Student: The target is the lysozyme inhibitor LprI N-terminal domain-containing protein from Rhodobacterales: MVTLFLLFGAAEGAIAQNSGDGTQFSTPDAIRFPTPDVIACLKAIEPLDSRYRGWMESQCVGIAGDICLNVDKGRRGCLHDLVASMREFYEKLMPLLPSTIDGGGFTAYGYARALVQAADTFENLPECDGLRVYEYSICEFVSLGTATQDLFYRARQAEVELP

The starting minibinder is: MKSKKEIFKEKYKIAQEILKEKPKTKEELKKLLEKLIKKYGAKDVTPKMVLGLAIYIYVMEKFKGKPLDKEGFEYLMLLIEVAKEL

All structures and changes in binding here are predictions, not measurements.

What's the verdict on F8D with E61D in the binder?

Tutor: Unfavourable, with far weaker predicted binding. F8, in helix 1, rests against target F33, D66, I67 and N70, whereas aspartate only grazes that area. Position 61, in helix 3, hardly reaches the target either way. A short, charged side chain probably suits this partly hydrophobic patch poorly, though the substitutions aren't separated.

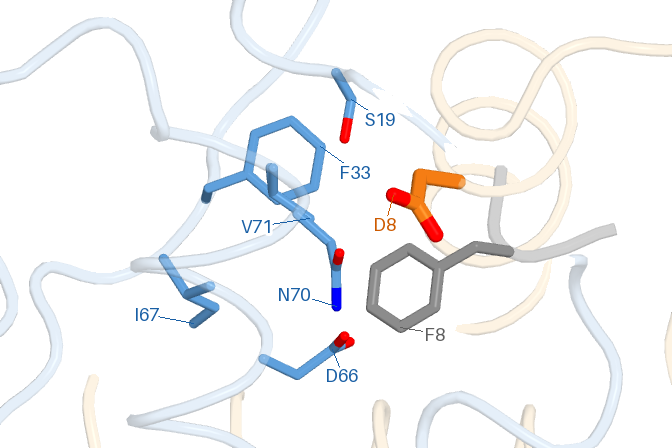
F8D near target F33, D66, I67 and N70, with the old side chain gray, the new one orange and target residues blue. The close-ups each come from a single predicted structure, whose polar contacts are dashed; the description keeps to bonds found in a majority of the models.

Student: How should K4T with L53F rank against the starting design?

Tutor: Below it in predicted binding. Position 4, in helix 1, only brushes target N70 before and after. In helix 3, F53 meets target I63 and I67 more fully than leucine, while binder F63 loses target A40. The contacts don't clearly explain the decline.

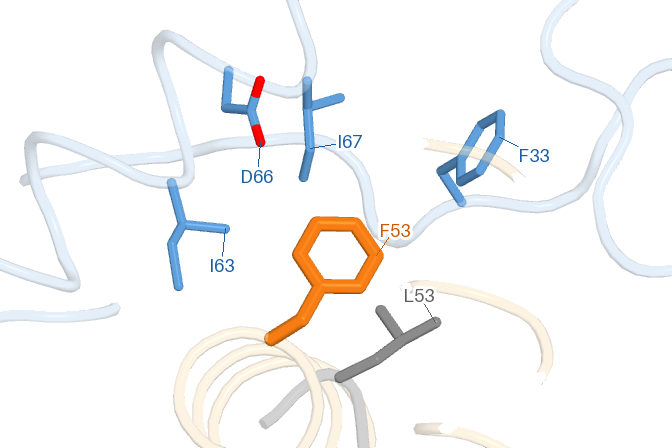
L53F beside target F33, I63, D66 and I67.

Student: Can K5H, F8Q and F63L together be regarded as beneficial?

Tutor: No, they are predicted to be detrimental. Q8 keeps target F33 and reaches V71, but gives up D66, I67 and N70. In helix 3, F63 lies against target A40, K43 and A44, while leucine just skims A44. Position 5 stays marginal. A polar residue at 8 again looks costly, but the other substitutions may contribute.

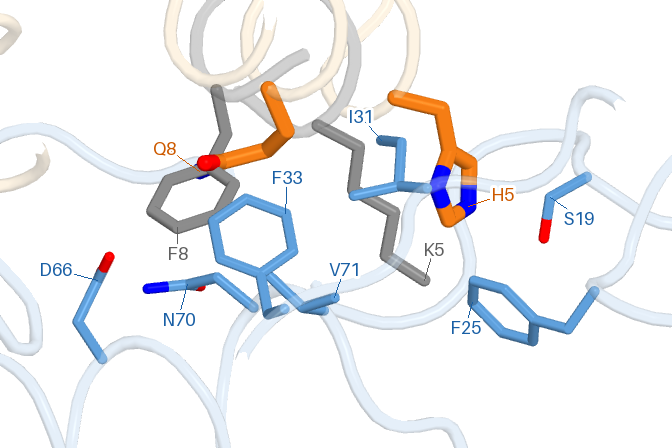
F8Q and K5H with target F33, D66, N70 and V71.

Student: What's the verdict on L53F, Y56R and F73H?

Tutor: Unfavourable, with far weaker binding expected. This binder can't be placed reliably, so its new contacts are unknown. Originally, Y56 in helix 3 hydrogen-bonds to the backbone of target D37 and nestles among C41, C60, I63, A64 and I67, while F73 in helix 4 covers target P47 and L48. Putting arginine's charge in the tyrosine's nonpolar surroundings is a plausible cause.

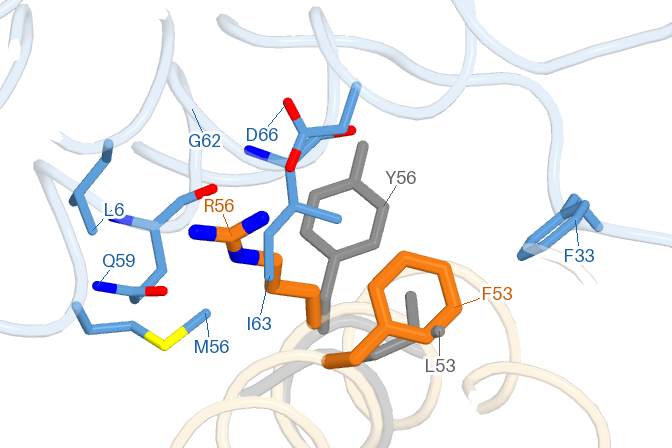
Y56R and L53F, laid onto the earlier design's pose, near target F33, M56, Q59 and I63.

Student: Where does a design with K4H, M77L and A83P rank?

Tutor: Below the starting design in modelled binding. H4 still only brushes target N70, and L77, in helix 4, keeps target Y52. Further along that helix, P83 loses alanine's contact with target W55, and the binder shifts position. Proline lacks the backbone hydrogen a helix relies on, so it may distort this end.

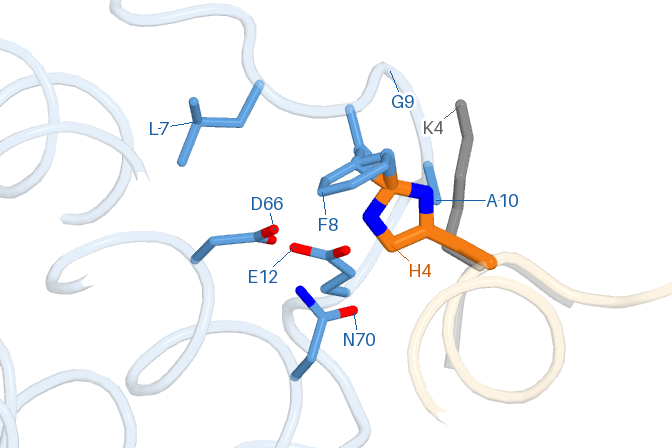
K4H near target E12, D66 and N70.

Student: Do K9D and F63L benefit engagement of the target?

Tutor: No, the prediction is that they weaken it. K9, in helix 1, forms a salt bridge with target D29. Aspartate reverses the charge and makes no lasting contact. L63 keeps target A40 and A44 but loses K43. Either loss could matter, and the starting sequence remains the best design so far.

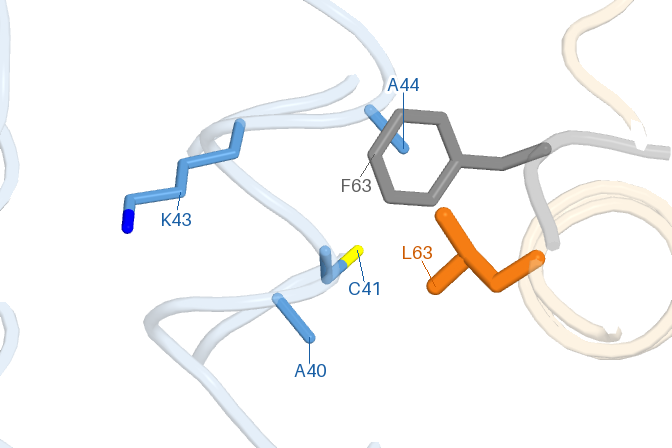
F63L beside target A40, C41, K43 and A44.

Student: What's the verdict on M77E with K84M?

Tutor: Favourable: predicted binding improves, and both carry forward. In helix 4, E77 keeps target Y52, adds L48 and hydrogen-bonds to the backbone of D49. M84 gives up lysine's hydrogen bond to the backbone of target R51, but lies against Y52 as well as W55. A carboxylate can accept a backbone hydrogen bond, and methionine fits well against aromatic rings, so either may help.

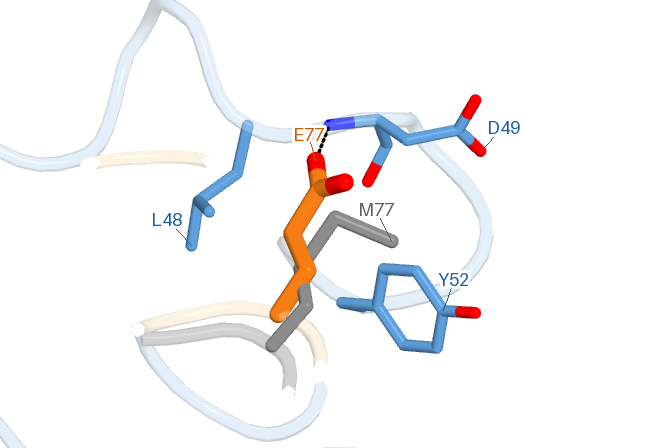
M77E with target L48, D49 and Y52.

Student: How should Y56F, M60L and M84E rank against the best design so far?

Tutor: Far below it in predicted binding. F56 retains most of tyrosine's packing but, lacking the hydroxyl, loses the hydrogen bond to target D37. L60, in helix 3, trades target C41 for P34. E84 loses target W55, and binder E77 lets go of target L48 and D49. Lost hydrogen bonds and an acid beside aromatic rings could both hurt.

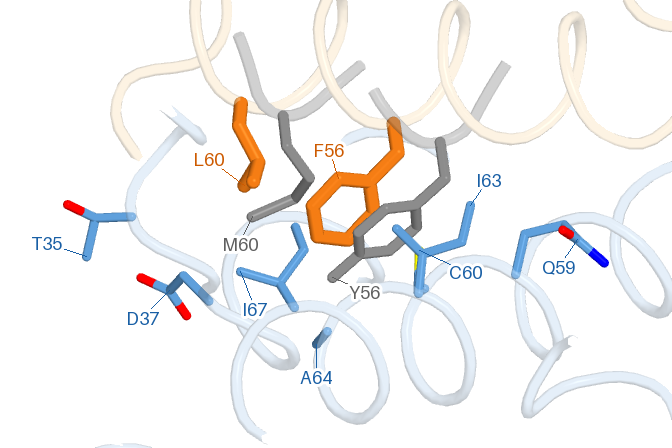
Y56F and M60L among target D37, C60, I63, A64 and I67.

Student: Can F8M, Q16M and I55A be regarded as beneficial?

Tutor: Yes, they are predicted to be, and all three join the best design so far. M8 keeps target F33, D66 and I67, exchanging N70 for V71. Also in helix 1, M16 reaches target F25, where glutamine has no stable contact. In helix 3, the smaller A55 keeps target M56 but loses W55. Methionine seems to preserve the hydrophobic packing at 8 that aspartate and glutamine reduce, and to extend the interface at 16, but no single substitution can take the credit.

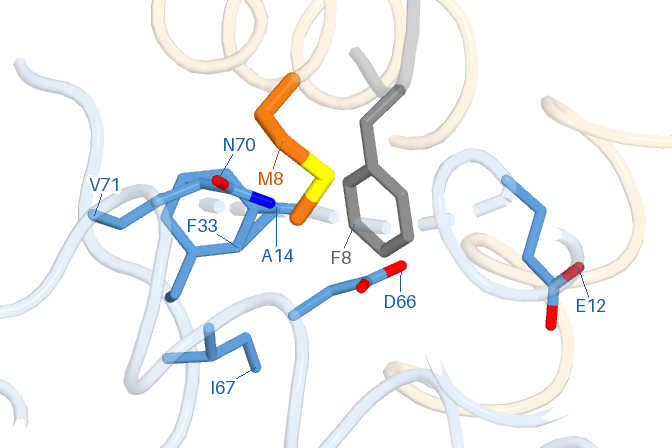
F8M among target F33, D66, I67, N70 and V71.

Student: What's the verdict on K66I with F73W?

Tutor: Neutral. Predicted binding is about the same, so neither is kept. Position 66 sits in a binder loop without a steady target partner. W73 adds target I45 to the P47 and L48 that phenylalanine already covers, but the larger ring brings no evident gain.

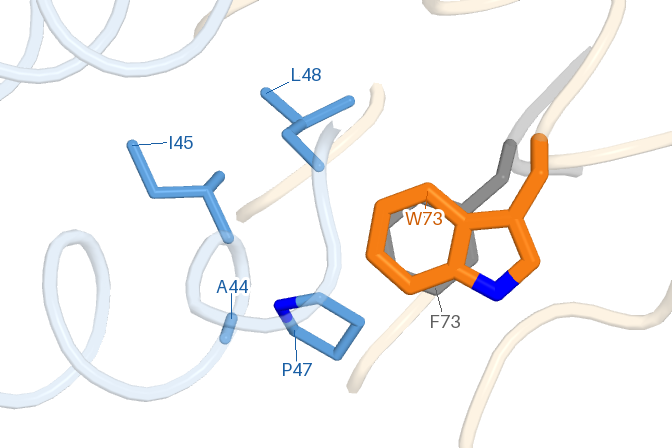
F73W beside target A44, I45, P47 and L48.

Student: Where do I57L, Y58M and F63V rank?

Tutor: About level with the best design so far in modelled binding, and they aren't retained. All lie in helix 3. L57 keeps target P34 but loses A14 and I15, M58 loses a faint touch on target F25, and V63 meets target A40 instead of A44. These positions seem to tolerate some hydrophobic exchanges.

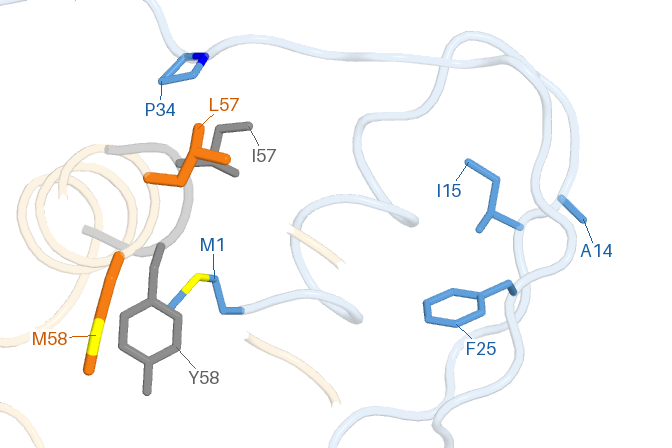
I57L and Y58M near target A14, I15, F25 and P34.

Student: Is K64N with F73W beneficial?

Tutor: No, it is predicted to be inconsequential and is set aside. Loop position 64 has no regular target contact with either side chain. W73 again reaches target I45, while binder E77 loses its hydrogen bond to target D49. These changes may offset each other, or both may matter little.

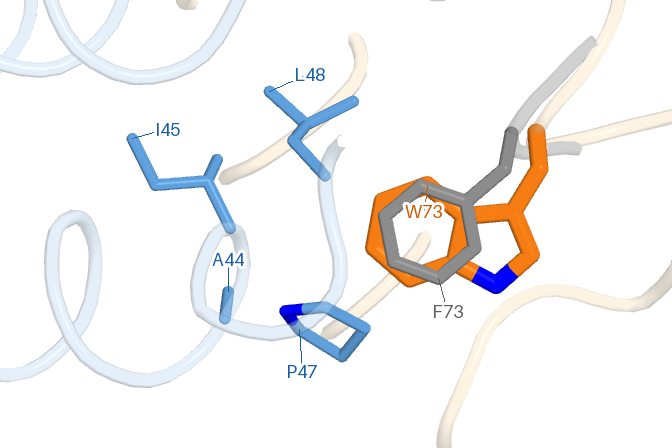
F73W near target I45, P47 and L48, with the old binder laid onto the new pose.

Student: What's the verdict on K43E with K66I?

Tutor: Neutral, with expected binding essentially unchanged, so neither carries forward. The binder sits somewhat differently, but neither loop position engages the target before or after. That probably explains why even a charge reversal is tolerated.

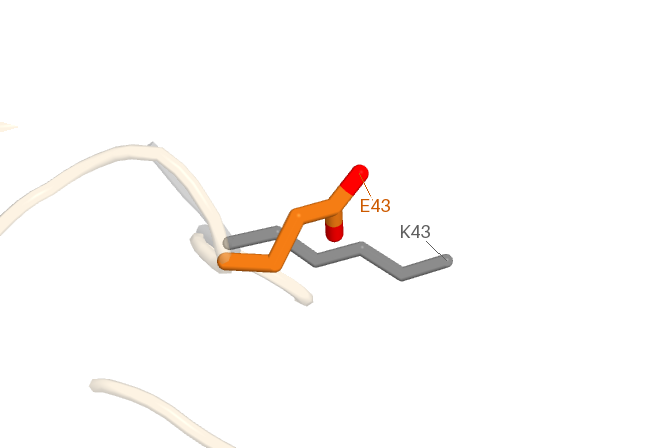
K43E, with no target residue close enough to be drawn.

Student: How should K5E, K64H and I80L be ranked?

Tutor: Roughly level in predicted binding with the best design so far, which stays. E5 touches target N70 as lysine does, and H64 finds no steady partner. In helix 4, L80 meets the same target residues as isoleucine: L48, Y52, W55 and M56. Although the pose moves, a similar hydrophobic side chain appears to serve equally well.

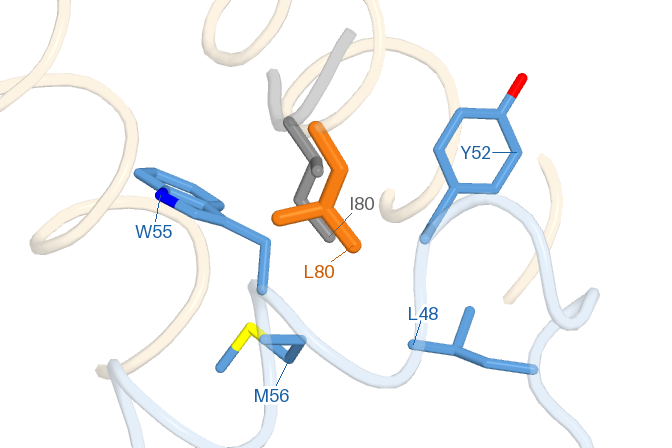
I80L among target L48, Y52, W55 and M56.

Student: Can I57L with K66I be regarded as beneficial?

Tutor: No, the computed effect is negligible, and neither is kept. L57 again holds target P34 while losing A14 and I15, and I66 remains uninvolved. Binder L53 gains target I63 and binder Y56 regains target I67, which may compensate.

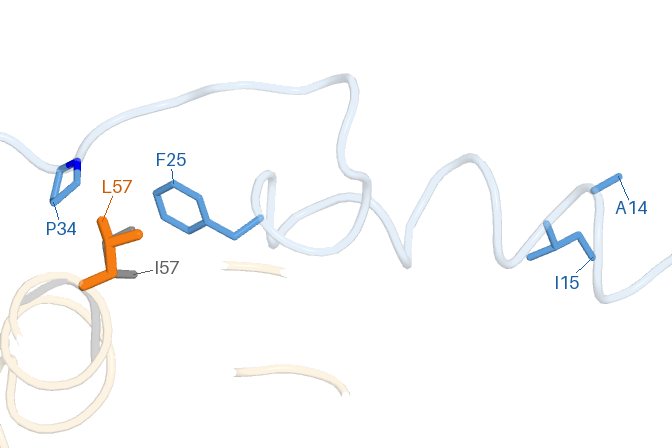
I57L beside target A14, I15, F25 and P34.

Student: Which design comes out best overall?

Tutor: The one carrying F8M, Q16M, I55A, M77E and K84M. Its predicted binding is far better than the starting design's, and its interface is modelled with confidence. Its sequence is: MKSKKEIMKEKYKIAMEILKEKPKTKEELKKLLEKLIKKYGAKDVTPKMVLGLAAYIYVMEKFKGKPLDKEGFEYLELLIEVAMEL

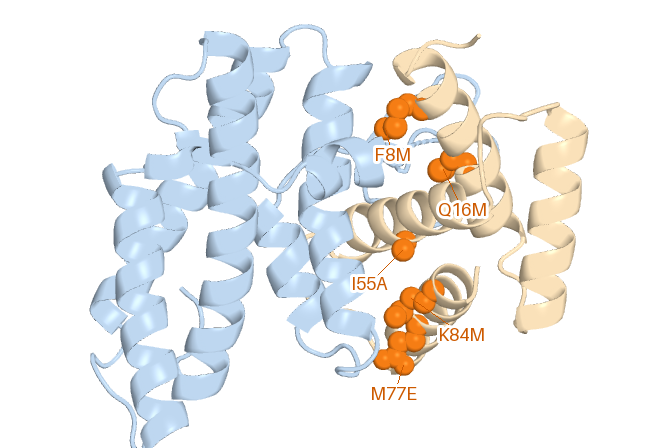
The final complex, with the target pale blue, the binder pale orange and side chains that differ from the start as orange spheres.

Student: What does this target want from a binder?

Tutor: The predictions favour hydrophobic packing from helices 1, 3 and 4, supported by hydrogen bonds to the target's backbone. Because the substitutions come in groups, each position's preference is an inference.

In helix 1, they favour methionine or phenylalanine at 8 against target F33 and I67, and methionine at 16 against target F25. Binder Y12, never varied, lies along target I31 to F33 and hydrogen-bonds to the backbone of R32.

In helix 3, they favour tyrosine at 56, with its ring in a nonpolar pocket and its hydrogen bond to target D37. Binder V59 and M60 cover target C41, and alanine suffices at 55.

In helix 4, they favour phenylalanine or tryptophan at 73 over target P47 and L48, and glutamate at 77 near target D49. Isoleucine or leucine at 80 and methionine at 84 suit target Y52 and W55.

They disfavour designs with aspartate or glutamine at 8, aspartate at 9, arginine or phenylalanine at 56, proline at 83 or glutamate at 84. L53F and F63L also appear only in designs predicted to bind more weakly. Changing the binder's loop lysines at 43, 64 and 66 offers no apparent gain.